Researcher: A tryptophan sits beside a phenylalanine in a short helix of our target, a DUF72 domain-containing protein from Staphylococcus hominis. The binder is a 94-residue minibinder.

The target sequence is VKTYASHFPIVELDASYYAIQPERNIIKWINETPNRFQFVVKIHQALTLHADYRDYAESRDILFKQFKEMINPLKEHNKLAMVLVQFPPWFDCNVQNINYILYVRKQLTDIPMSIEFRHQSWFDNQYKE

The starting binder is RITARILRILRLSKDVVLVLVRVTYDDGGKTEDTNASVLYDKSAPDDPDPDPDDDDDDVAVVTERFTDNGKTYTLRVVFNPDTKRPLAVEVFLN

How do they meet?

Modeller: That tryptophan is target Trp122. With Phe117 and Phe123, it forms an aromatic patch covered by leucines from the binder's first two strands, while the third strand pairs with the target backbone at Ile115. Every structure and binding effect here comes from computation, with nothing measured.

Researcher: Binder Ser37, in that third strand, hydrogen-bonds to the backbone of target Ile115 and rests against Phe117. What does Ser37His do?

Modeller: Predicted affinity falls sharply, and no reliable bound arrangement emerges. A histidine ring is probably too bulky where the two backbones come so close.

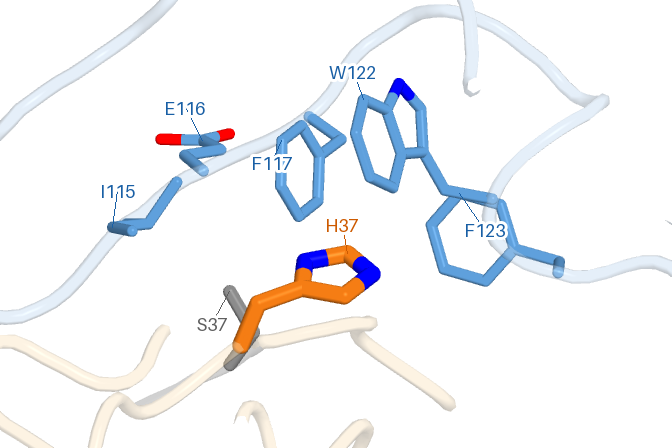
Ser37His near target Ile115, Phe117 and Trp122, with the old side chain gray, the new one orange and target residues blue. Only one of the repeated predictions is pictured each time, with dashes for its possible hydrogen bonds; the discussion ignores those that don't recur across predictions.

Researcher: Binder Asp58, in a loop, grazes target Phe8. How does Asp58Phe fare?

Modeller: Predicted affinity is about level. The binder shifts, the new ring meets target Pro9, and binder Ser37 gains a backbone hydrogen bond to target Ser114, all without evident benefit.

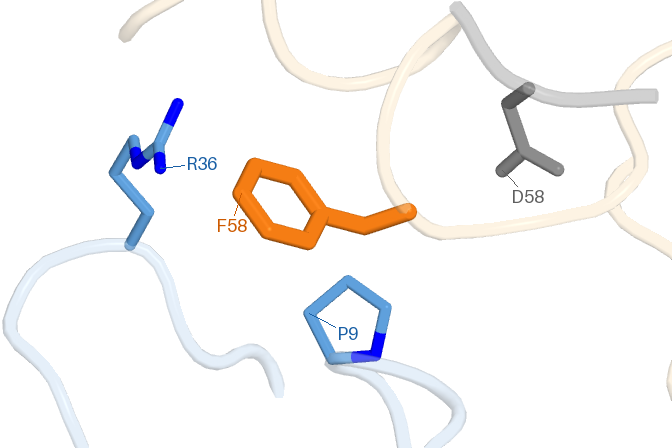
Asp58Phe with target Pro9 and Arg36, the old binder overlaid on the new pose.

Researcher: Leu18, in the binder's second strand, lies against target Phe117 and Trp122. What about Leu18Gln?

Modeller: There is a steep fall in predicted affinity, and the binder cannot be placed with confidence. Burying a polar amide against those rings likely costs hydrogen bonds to water and offers little in return.

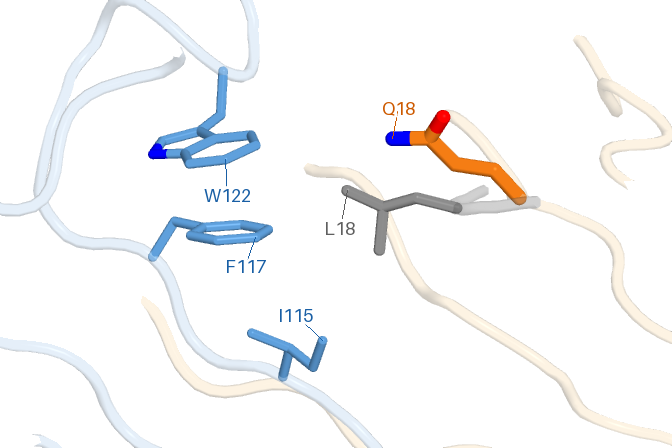
Leu18Gln overlaid on the earlier pose, with target Ile115, Phe117 and Trp122.

Researcher: Binder Asn35, in the third strand, touches target Phe123. And Asn35Phe?

Modeller: Predicted affinity hardly moves. Phenylalanine touches the same ring, so this spot seems to accept either a polar or an aromatic side chain.

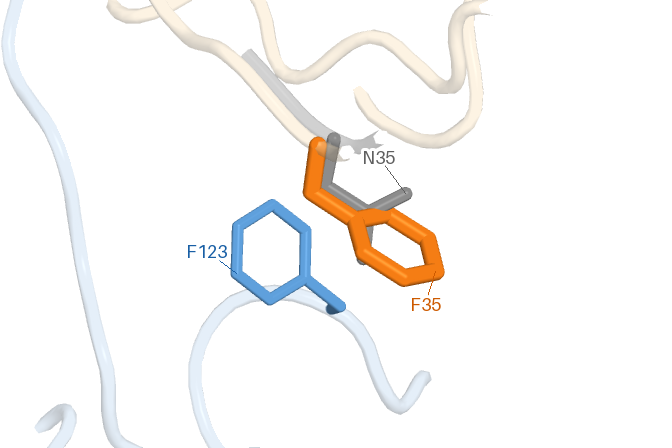
Asn35Phe beside target Phe123.

Researcher: Leu12, in the binder's first strand, contacts Ile98, Ile101 and Leu102 on a target helix. What happens with Leu12Pro?

Modeller: The swap leaves predicted affinity much as it was. Proline keeps Ile98 and Leu102, though both it and binder Leu39 lose touch with target Ile101. Its nonpolar ring apparently covers enough of the helix.

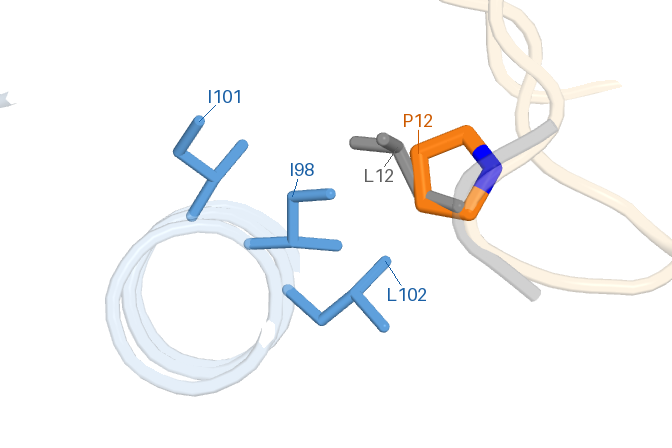
Leu12Pro with target Ile98, Ile101 and Leu102.

Researcher: Thr63, in the binder's fourth strand, has no lasting contact with the target. What does Thr63Arg give?

Modeller: Predicted affinity rises, and this variant becomes the baseline. The binder repositions, but the arginine has no stable partner either, so its contacts do not explain the gain.

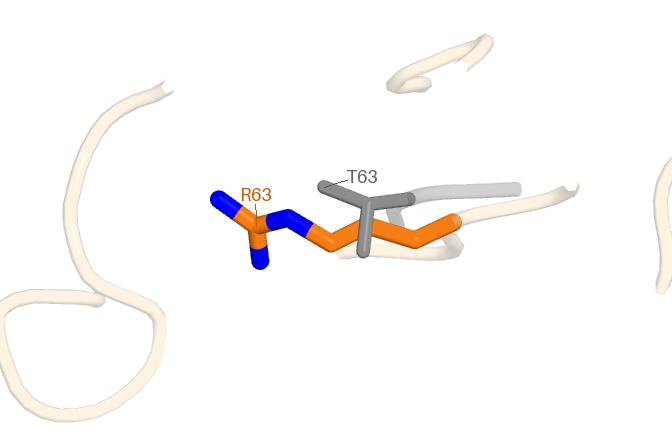
Thr63Arg, with no target residue close enough to draw.

Researcher: Binder Ile6, in the first strand, makes no consistent target contact. How about Ile6Arg?

Modeller: Here predicted affinity falls. The arginine finds no partner, and the binder moves. Its Leu7 leaves target Phe123, Ser13 leaves Leu102, and Arg8 loses its bond to the Ser121 backbone. New contacts with target Phe123, Tyr127 and Gln120 do not appear to compensate. Isoleucine favors strands and may help hold its neighbors in place.

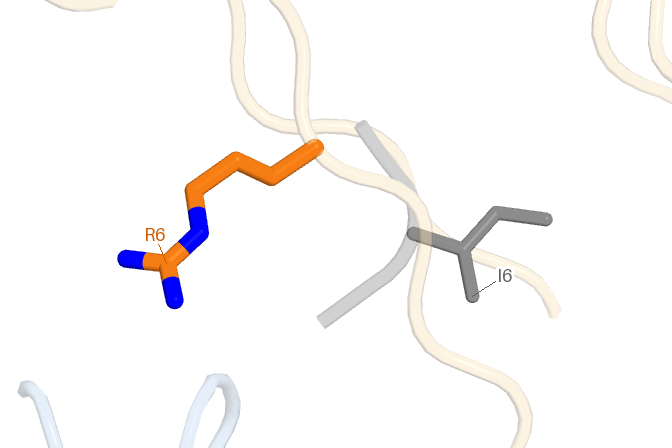
Ile6Arg, the old binder overlaid on the new pose, with no target residue near enough to show.

Researcher: Binder Asp56 rests on target Pro9 from a loop. What comes of Asp56Asn?

Modeller: Predicted affinity holds steady. Asparagine keeps that contact, suggesting the negative charge matters little.

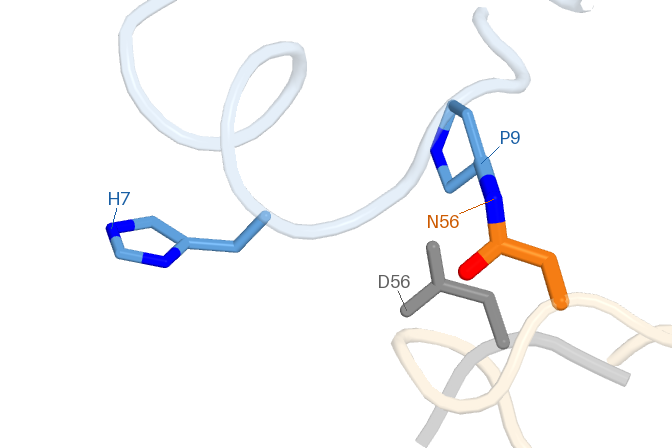
Asp56Asn near target His7 and Pro9.

Researcher: Val59, in the binder's fourth strand, sits against target Phe8 and Pro9. And Val59Ala?

Modeller: No real change shows in predicted affinity. Alanine gives up those contacts, and binder Asp56 also leaves Pro9, so this edge of the interface probably contributes little.

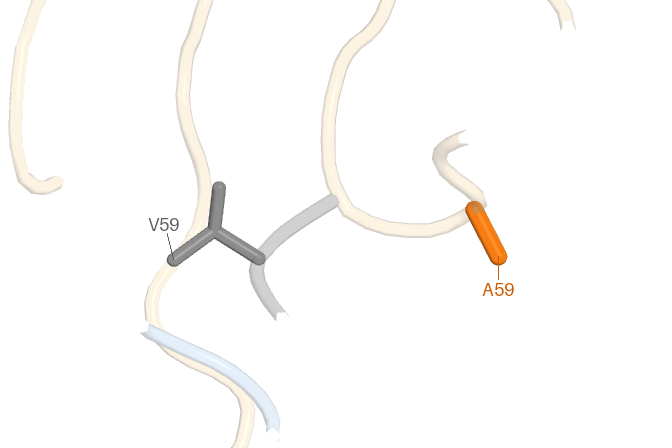
Val59Ala, the old binder overlaid on the new pose, with no target residue in drawing range.

Researcher: Pro81, in a binder loop, has no regular target partner. What does Pro81Ile do?

Modeller: Predicted affinity stays about the same. Isoleucine finds no partner either, and binder Asp56 again slips off target Pro9 without apparent cost.

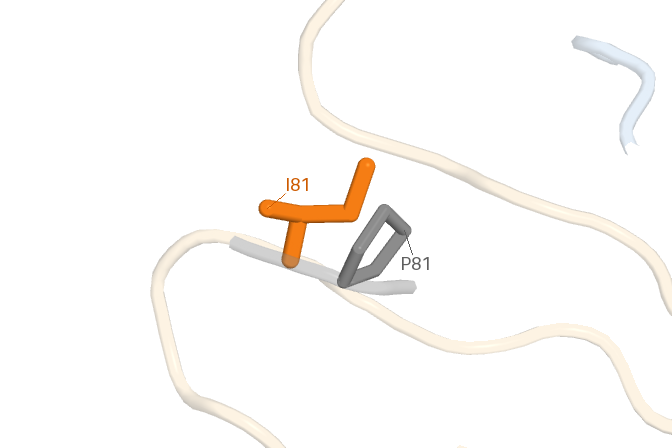
Pro81Ile, with no target residue close enough to appear.

Researcher: Ala36, in the binder's third strand, just brushes target Ile115 and Phe123. What about Ala36Gly?

Modeller: With this swap, predicted affinity falls. Glycine brushes the same residues, but binder Leu39 loses a backbone hydrogen bond with target Met113. The flexibility of glycine may loosen the strand that lies along the target.

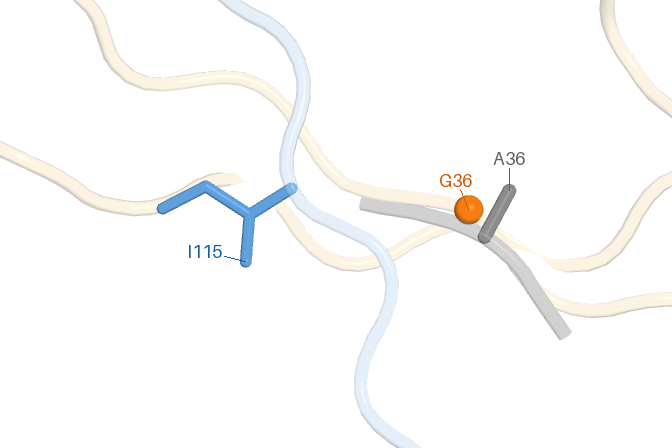
Ala36Gly beside target Ile115.

Researcher: Binder Arg65, in the fourth strand, has no settled target contact. How does Arg65Ile fare?

Modeller: Predicted affinity rises, so the baseline is now Thr63Arg+Arg65Ile. In a shifted pose, the isoleucine nestles against target Ile10 and Met82, and binder Glu64 reaches target Ser114. Binder Ser37 and Leu39 lose their backbone pairing with target Ile115 and Met113, and Leu39 leaves Ile101. The new hydrophobic contact plausibly outweighs those losses.

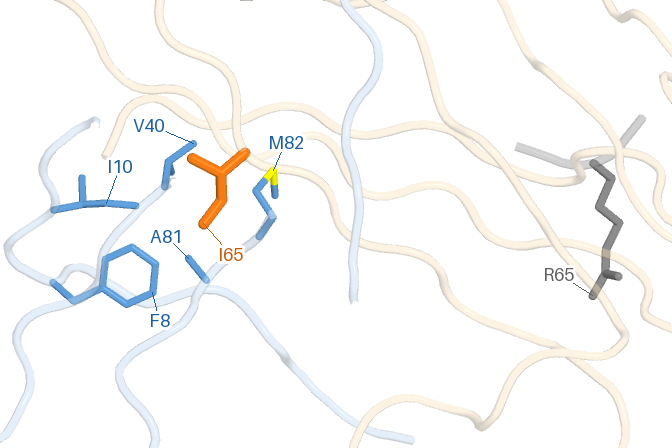
Arg65Ile with target Phe8, Ile10, Val40 and Met82, the old binder overlaid on the new pose.

Researcher: Back at binder Leu18, against target Phe117 and Trp122, what does Leu18Glu do?

Modeller: Predicted affinity falls a long way, and no dependable complex forms. As with glutamine, the likely problem is a polar group buried against aromatic rings, this time carrying a charge.

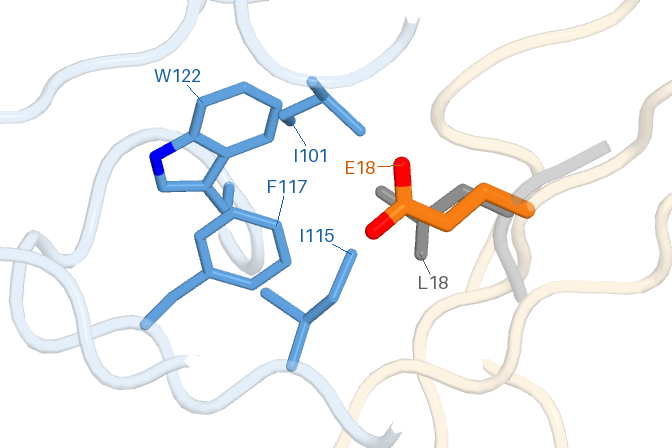
Leu18Glu overlaid on the earlier pose, with target Ile101, Ile115, Phe117 and Trp122.

Researcher: Pro50, in a binder loop, has no sustained contact with the target. And Pro50Gln?

Modeller: Predicted affinity is essentially unchanged. Glutamine also stays unengaged, as fits a position outside the interface.

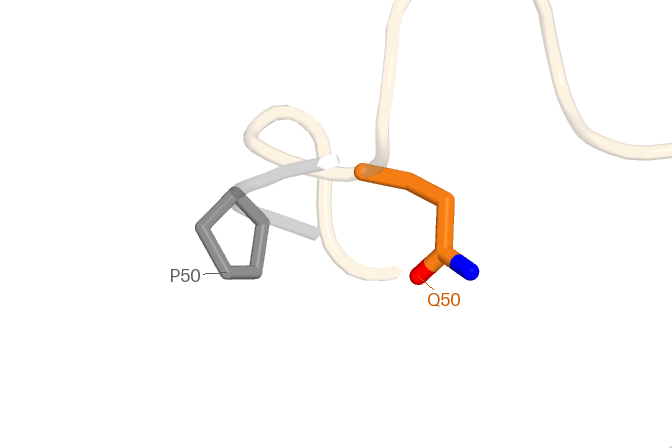
Pro50Gln, the old binder overlaid on the new pose, with no target residue near enough to draw.

Researcher: Binder Arg63 still lacks a stable target partner. What happens with Arg63Gln?

Modeller: The result is a large fall in predicted affinity. Glutamine has no partner either, but the binder moves. Its Ile65 leaves target Met82 and Glu64 leaves Ser114, while Ser37 regains backbone pairing with target Ile115 and Leu39 touches Ile101 and Ile115. Arginine outdoes both threonine and glutamine here, perhaps because its charge or reach influences the pose, though the contacts leave that open.

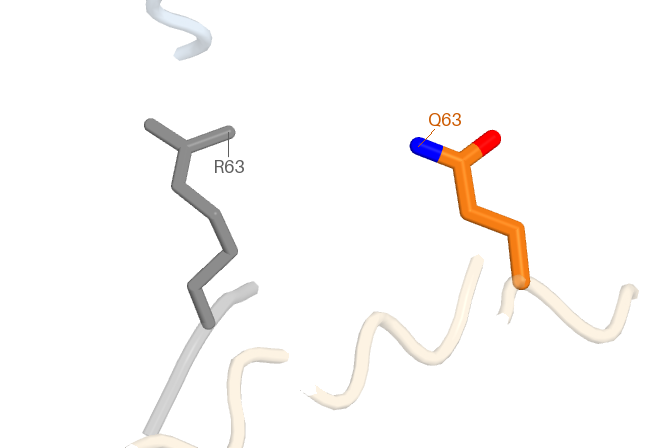
Arg63Gln, the old binder overlaid on the new pose, with no target residue close enough to show.

Researcher: Thr67, in the binder's fourth strand, skims target Glu12. What does Thr67Phe give?

Modeller: Predicted affinity rises, and the swap joins the baseline. The ring has no lasting target contact, so its effect is probably indirect. As the binder shifts, its Arg63 meets target Met82, Leu39 trades Met113 for Ile115, and Ala44 forms a backbone hydrogen bond to Arg105. Meanwhile, binder Glu64 and Ile65 leave target Ser114 and Met82.

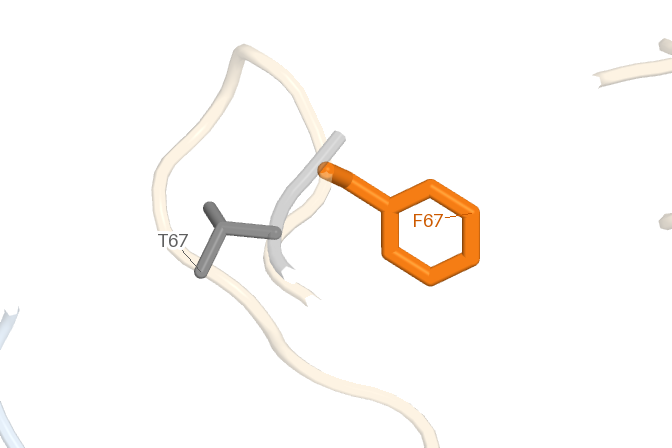
Thr67Phe, the old binder overlaid on the new pose, with no target residue within drawing range.

Researcher: Which design comes out best?

Modeller: Thr63Arg+Arg65Ile+Thr67Phe, with predicted affinity far above the start and a confidently modelled interface.

Its sequence is RITARILRILRLSKDVVLVLVRVTYDDGGKTEDTNASVLYDKSAPDDPDPDPDDDDDDVAVVREIFFDNGKTYTLRVVFNPDTKRPLAVEVFLN

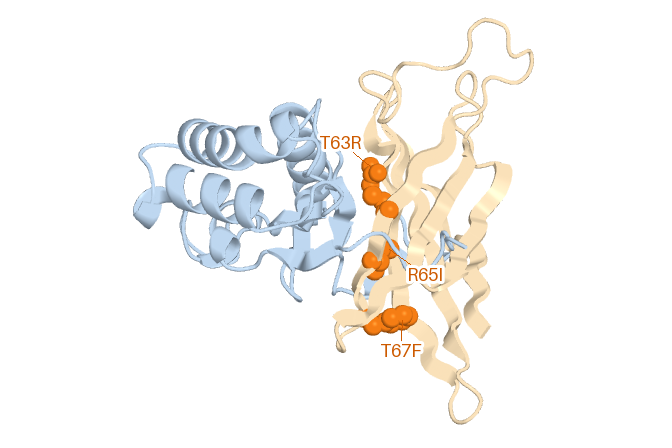
The whole final complex, target pale blue and binder pale orange, with side chains that differ from the start as orange spheres.

Researcher: So what does this target want from a binder?

Modeller: The predictions favor hydrophobic cover for target Phe117, Trp122 and Phe123, supplied by binder Leu7, Leu10, Leu18 and Leu20. Leu18 accepts neither polar replacement tried. Next to it, they favor a small residue such as serine at binder position 37, hydrogen-bonded to the target Ile115 backbone. Leucine or proline at binder position 12 covers the target helix around Leu102. Binder Asp41 forms a salt bridge with target Arg105, and Arg8 bonds to the Ser121 and Trp122 backbone, though no variant tests either.

In the binder's fourth strand, the predictions favor arginine at 63 and hydrophobic residues at 65 and 67, which may work largely by setting the pose. In the final model, binder Arg63 lies along target Met82 and Pro112 to Ser114, bonding to the Met113 backbone, while binder Phe66 covers target Ile10, Val11, Glu12 and Val40.

The loop swaps tried make little difference. The binder changes to avoid, by these predictions, are polar groups at 18, a bulky ring at 37, glycine at 36, arginine at 6 and giving up the arginine at 63.